Side-chain replacements in a nanobody against an acyl carrier protein

The target is an acyl carrier protein from Streptomyces: MFDEMRSQMSQTPGTENGADRIPELWAEVLGAGSDPNLGFLENGGDSFRALTLSTRIHEETGVEIDFLDILESENVHALRDLLRSAADSS

The starting nanobody, numbered sequentially along its chain, is: DVQLVESGGGLVQPGGSLRLSCAASGFTLSTADNGWFRQAPGKEREFIGAITRRGGVTFYAVSEKGRFTISRDNSKNTLYLQMNSLRPEDTAVYYCAAYGRDEETSRWKFYWGQGTLVTVSS

The predicted pose of the binder on its target:
């Protein structure tokens, strides 16, 4: 078993909770009818929506994700993976 | 009860300047991200630029290259778009938008104005 320090080392205490927030934030920005299996642009996303999602993610998790990467996300899971990867590298 | 109302559109000659205003009611603009878009006849709506709620940081579409300036006057709850060196291809309906928290539901929502027409013609 990892000790308490290692059980938290994937990220700060809120990082996994932050990644779990991605589906909700995605849907807030794209609309309740958005399809989590379609890309950000395919769901009617644009630069402003991507910017707003980037700022919301940073406010909730402290992780900075470039809004261009959000625009290019192929589905909600790709964005979650991007956040997890960015948080681990930081 | 949330409204965004654009004004300041009209006819202007090429090379002229125009300042658009977007007055917000029902929420505080400084608690929202704010943006400007435009839509020319027969074309898709085009992003112009935005100003963030925190720090007031501005972003612009590359195509505007210093001709347009976004600002916000929090005391008047109003967003502005200053447009200089106007060209006929800037003819469009201009919309302001906001992404902000609905205080009654606590949900973040997008709000759009009705648009104001800018015609650039000699």

All structures and outcomes described here are computed predictions, and none has been measured.

The first variant combines A50M and Y99W. The binder's Ala50, in CDR2, lies against target Phe48, while Tyr99, in CDR3, touches target Val29, Phe48, Thr52 and Arg56. The variant is predicted to perform worse than the starting design, which remains the parent. It has no reliable modelled placement, but two larger side chains may crowd target Phe48.

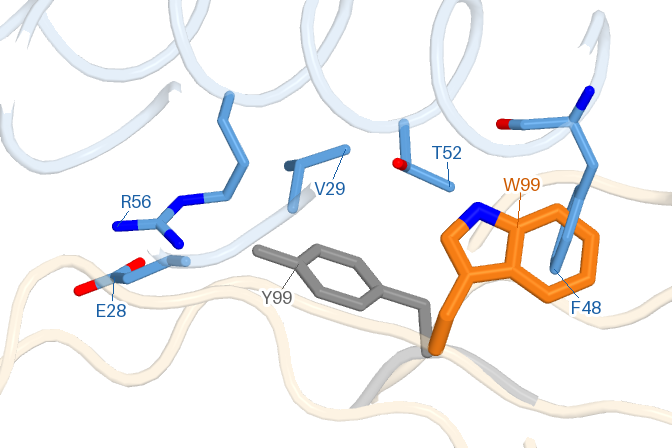
Y99W is laid onto the parent's pose, with the old side chain gray, the new one orange, and target Glu28, Val29, Phe48, Thr52 and Arg56 blue. Dashes in these pictures mark polar contacts in a single prediction; the text counts only contacts that most of the models share.

W108Y replaces a CDR3 tryptophan that rests on target Arg56. Predicted binding goes up, and the variant becomes the parent. Tyr108 keeps that contact, reaches target Glu28 and forms a hydrogen bond with target Glu59. Elsewhere, binder Asp33 and Arg53 settle against target Thr55, and binder Arg54 against target His58. A smaller ring bearing a hydroxyl probably suits this charged patch.

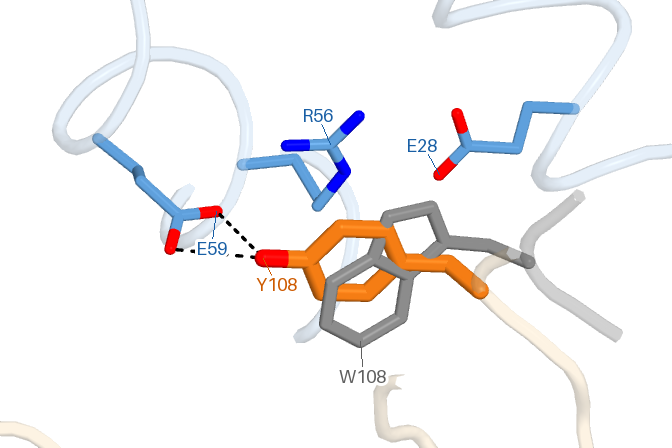
W108Y is shown with target Glu28, Arg56 and Glu59.

T52M and R107E change a CDR2 threonine touching target Leu51 and a CDR3 arginine with no lasting target contact. The pair is expected to bind more tightly than the parent, and both replacements are carried forward. Met52 still meets target Leu51, and Glu107 finds no steady partner. Binder Phe37 gains contact with target Asp46 and binder Arg54 hydrogen-bonds to target His58, while binder Asp33 lets go of target Thr55. Methionine may be the better nonpolar neighbor for leucine, but the two effects cannot be separated.

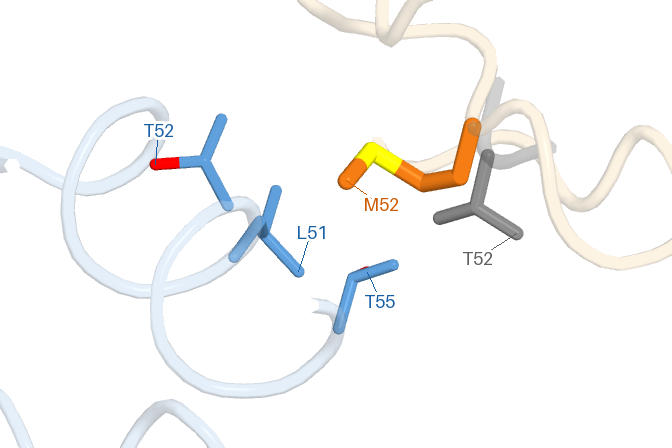
The binder's T52M is shown with target Leu51, Thr52 and Thr55.

R53F, R54I and F110G come together. In CDR2, Arg53 forms a salt bridge with target Glu59, and Arg54 forms one with target Glu64 besides contacting His58. In CDR3, Phe110 covers target Val29, Phe48 and Arg49. With these replacements in place, the modelled target is engaged far less well than by the parent. No dependable arrangement emerges, plausibly because two charge pairs and an aromatic contact disappear at once.

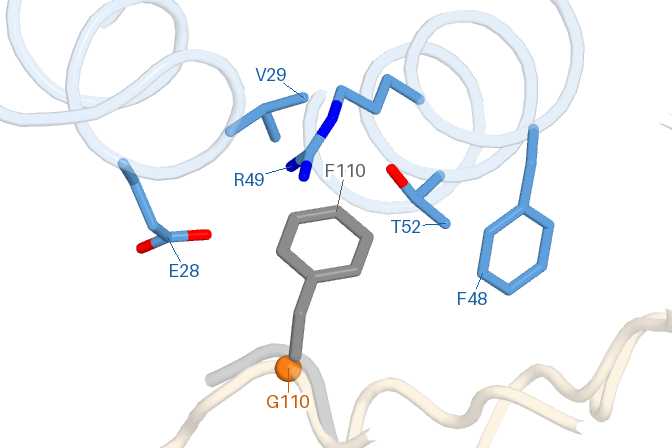
F110G is laid onto the parent's pose near target Val29, Phe48 and Arg49.

R53A alone shortens the binder side chain that pairs with target Glu59. As a result, computed affinity decreases sharply, and the parent is kept. The variant cannot be placed with confidence. Since alanine has neither the reach nor the charge of arginine, the salt bridge appears to be an important anchor.

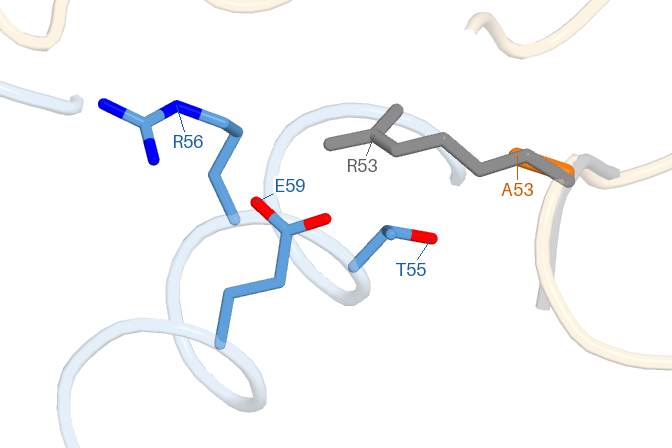
R53A is laid onto the parent's pose near target Thr55, Arg56 and Glu59.

M52S, R53G and Y108W alter the binder's contacts with target Leu51, with Glu59, and with Glu28 and Arg56, respectively. Introducing them is predicted to lower binding greatly, and they are discarded. The new contacts are uncertain. Losing binder Arg53 could suffice, although the variant also gives up two previously accepted side chains.

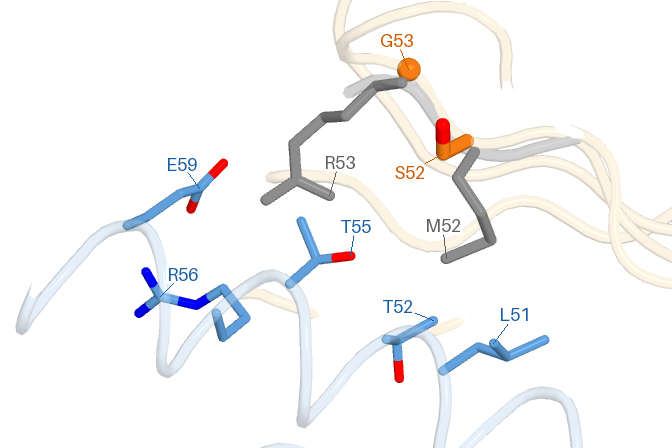
M52S and R53G are laid onto the parent's pose near target Leu51, Thr55 and Glu59.

N34L, A97V and Y99V surround target Phe48. Binder Asn34, in CDR1, and Ala97, in CDR3, only graze it, whereas Tyr99 lies against target Phe48, Thr52, Arg56 and Glu28, hydrogen-bonding to the last. In the prediction this variant performs far worse than the parent and has no settled position. Branched side chains may fit poorly around the target's ring, though no single replacement can be blamed.

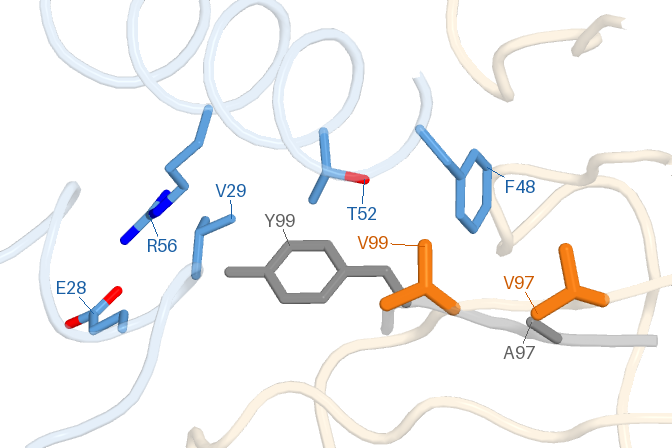
Y99V and A97V are shown with target Glu28, Phe48, Thr52 and Arg56.

R54A, Y108V and F110Y replace the binder's partners for target His58 and Glu64, for Glu28 and Arg56, and for Val29, Phe48 and Arg49, respectively. Predicted binding goes down steeply, so the parent stands. No trustworthy complex is obtained. Two shortened side chains and a hydroxyl added to a largely nonpolar contact could each contribute.

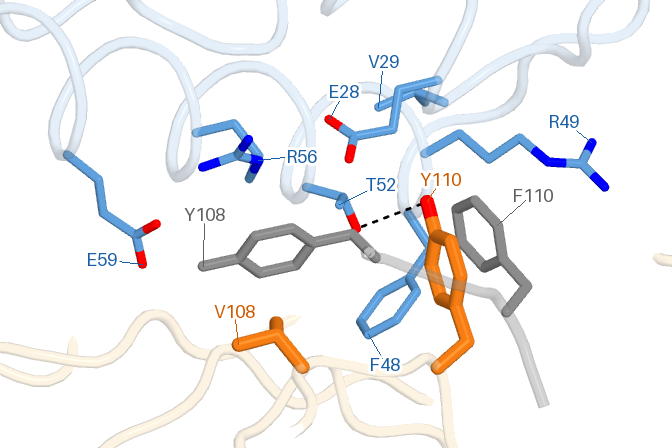
F110Y and Y108V are shown with target Glu28, Val29, Phe48, Arg49 and Arg56.

N34L and F110D change the binder asparagine that brushes target Phe48 and the phenylalanine spanning target Val29, Phe48 and Arg49. The variant is expected to bind far less tightly than the parent. Leu34 remains marginal, while Asp110 forms a salt bridge with target Arg49. Binder Asp33 and Phe37 lose their packing against target Thr52 and Asp46, respectively. The new charge pair seems a poor exchange for aromatic packing.

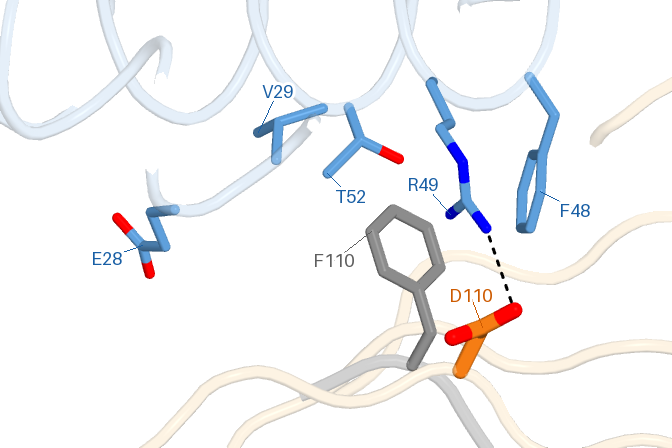
F110D is shown with target Val29, Phe48 and Arg49.

Y99L and R101Y both fall in CDR3, where Tyr99 contacts target Glu28, Phe48, Thr52 and Arg56, and Arg101 has no regular target partner. With the pair in place, predicted engagement is far poorer than the parent's, and the variant is set aside. Leucine cannot supply the tyrosine's hydrogen bond, but without a reliable placement the cause remains open.

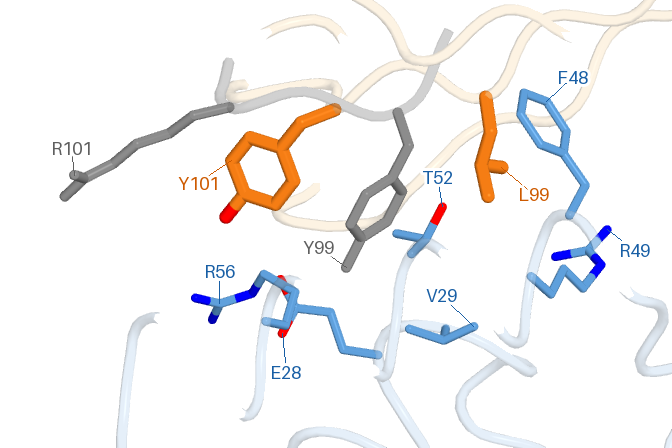
Y99L and R101Y are shown with target Glu28, Phe48, Arg49 and Arg56.

D33N, Y99K and Y108E affect the CDR1 aspartate beside target Phe48 and Thr52 and the two binder tyrosines that share target Glu28 and Arg56. Computed affinity decreases greatly, and the parent is retained. The model offers no convincing geometry. Although nearby target residues could complement the new charges, flexible charged side chains may not replace the packing surface of the rings.

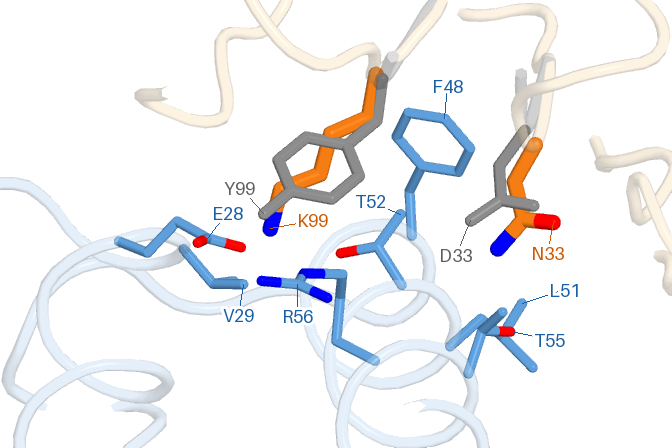
Y99K and D33N are laid onto the parent's pose near target Glu28, Phe48, Thr52 and Arg56.

F110D by itself removes the binder ring lying over target Val29, Phe48 and Arg49. Introducing it is predicted to lower binding far below the parent's, with no well-defined complex. This replacement is thus damaging without N34L, probably because a small charged group cannot cover the target's valine and phenylalanine.

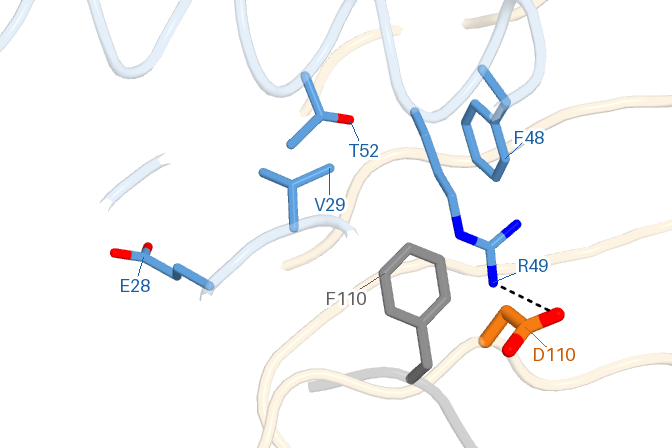
F110D is shown among target Glu28, Val29, Phe48, Arg49 and Thr52.

Y99F, Y108P and F110W change the CDR3 rings that together contact target Glu28, Val29, Phe48, Arg49, Thr52 and Arg56. The modelled variant performs far worse than the parent, and its contacts cannot be assigned. A lost hydroxyl, a constrained backbone and a bulkier ring are all possible causes.

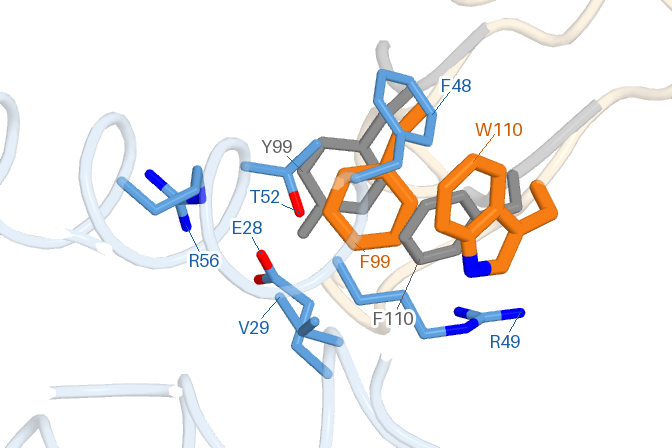
Y99F and F110W are laid onto the parent's pose near target Glu28, Val29, Phe48 and Arg49.

A98V enlarges a CDR3 alanine that only skims target Phe48. Predicted binding stays about the same, and the parent keeps its alanine. Val98 makes no persistent target contact, suggesting that this side chain contributes little to the interface.

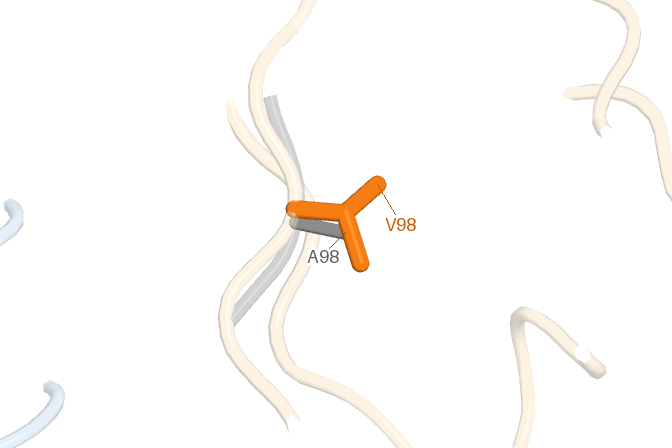
A98V is shown with no target residue close enough to draw.

R54P, Y99L and R101Y are combined next. Binder Arg54 contacts target His58 and Glu64, binder Tyr99 contacts target Glu28, Phe48, Thr52 and Arg56, and binder Arg101 lacks a steady partner. The variant is expected to bind more tightly and becomes the parent. Pro54 rests on target Thr55 and Glu59, Leu99 on target Phe48 and Arg49, and Tyr101 on target Glu28. Binder Asp33 trades packing for a hydrogen bond with target Thr52, framework Phe47 gains target Leu51, and framework Arg45 approaches the like-charged target Arg49. Binder Phe37 and Phe59 lose target Asp46 and Phe67, respectively.

Y99L and R101Y fare badly in the same parent without R54P, so proline makes the difference in this combination. It may stiffen CDR2 or release the arginine's contacts, letting the binder sit in a way that suits the new CDR3 residues. Its effect alone is untested.

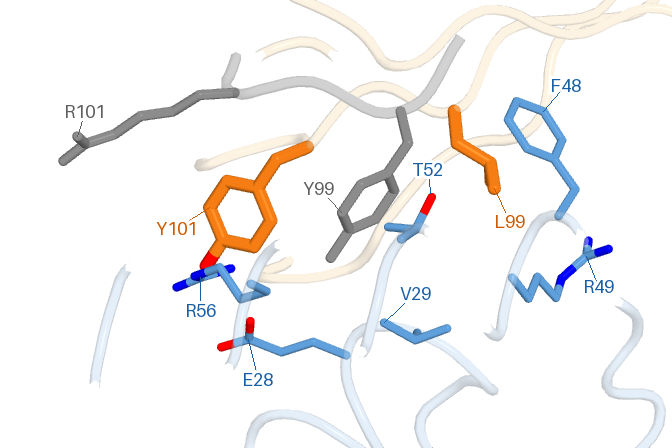
Y99L and R101Y are shown among target Glu28, Val29, Phe48, Arg49, Thr52 and Arg56.

R53A, made in this new parent, again removes the partner of target Glu59. With it in place, predicted engagement is far weaker, and the arginine is kept. No secure placement is found, which suggests that the remodelled interface still depends on the salt bridge.

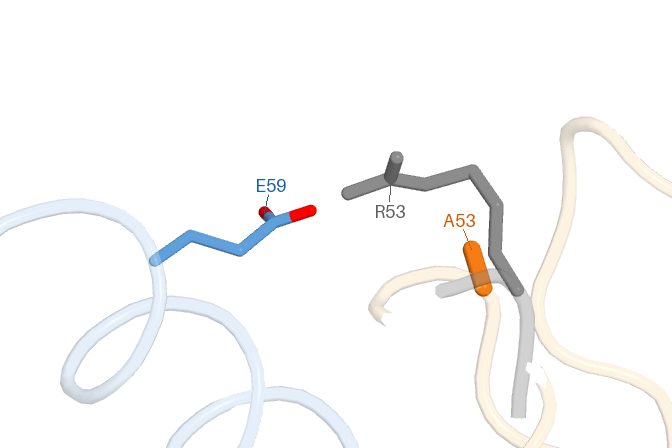
R53A is laid onto the parent's pose beside target Glu59.

N34L, R53A and K109I alter the binder's light touch on target Phe48, its bridge to target Glu59, and a CDR3 lysine without lasting target contact. Computed affinity decreases, and the parent stands. Leu34 only brushes target Phe48, and neither Ala53 nor Ile109 holds a contact. Binder Tyr108 gains packing against target Arg56, and binder Arg45 parts from target Arg49. The missing bridge probably explains the loss, but why it is milder than with R53A alone is unclear.

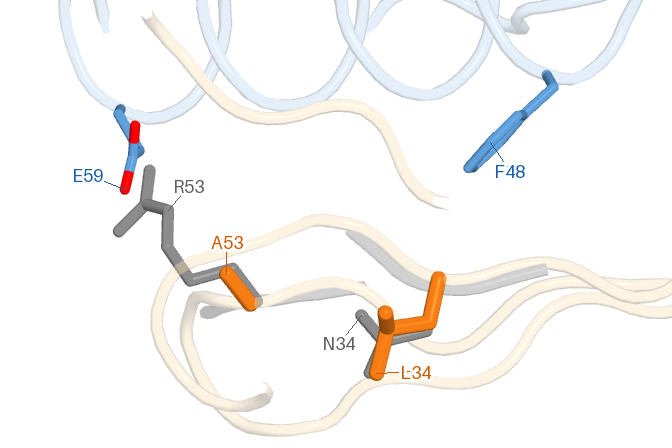
R53A and N34L are shown with target Phe48 and Glu59.

Y101F removes the hydroxyl from the CDR3 ring that lies against target Glu28. Introducing it is predicted to leave binding essentially intact, and the parent keeps its tyrosine. Phe101 makes the same contact, while binder Arg45 is no longer close to target Arg49. The hydroxyl appears dispensable.

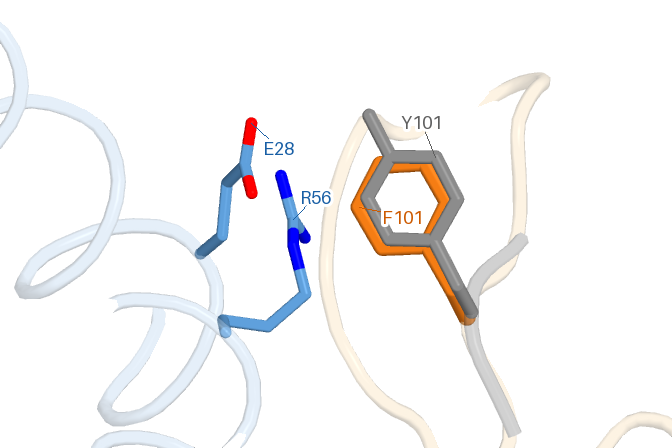
Y101F is shown with target Glu28 and Arg56.

The best design carries T52M, R54P, Y99L, R101Y, R107E and W108Y. It is predicted to bind far better than the starting nanobody, with moderate confidence in its modelled interface. Its sequence is: DVQLVESGGGLVQPGGSLRLSCAASGFTLSTADNGWFRQAPGKEREFIGAIMRPGGVTFYAVSEKGRFTISRDNSKNTLYLQMNSLRPEDTAVYYCAALGYDEETSEYKFYWGQGTLVTVSS

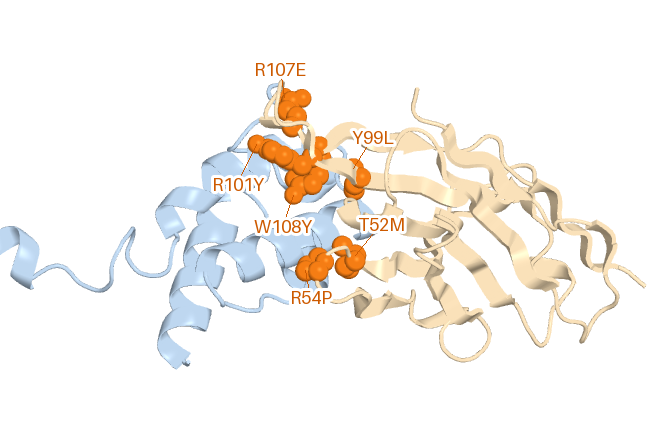
The whole final complex is shown with the target pale blue, the binder pale orange and the changed side chains as orange spheres.

For this target, the predictions favor a largely nonpolar enclosure around its Phe48, built from binder Phe37, Phe47, Ala50, Leu99 and Phe110, with binder Asp33 alongside hydrogen-bonding to target Thr52. Target Leu51 is likewise covered by binder Phe47, Met52 and Phe59. The clearest individual preferences in the binder are Arg53, which pairs with target Glu59, and Phe110. Tyrosine is favored over tryptophan at position 108, where it finally touches target Glu28, Val29 and Thr52, hydrogen-bonds to target Arg56, and makes a backbone hydrogen bond with Glu28. Nearby, binder Glu107 reaches target Gly31 and Ala32, and either tyrosine or phenylalanine serves at binder position 101.

The predictions disfavor removing binder Arg53, putting aspartate in place of Phe110, and enlarging positions 50 and 99 together. Replacing binder Tyr99 is favored only as leucine accompanied by Pro54 and an aromatic residue at 101, so those three positions are best treated as a set.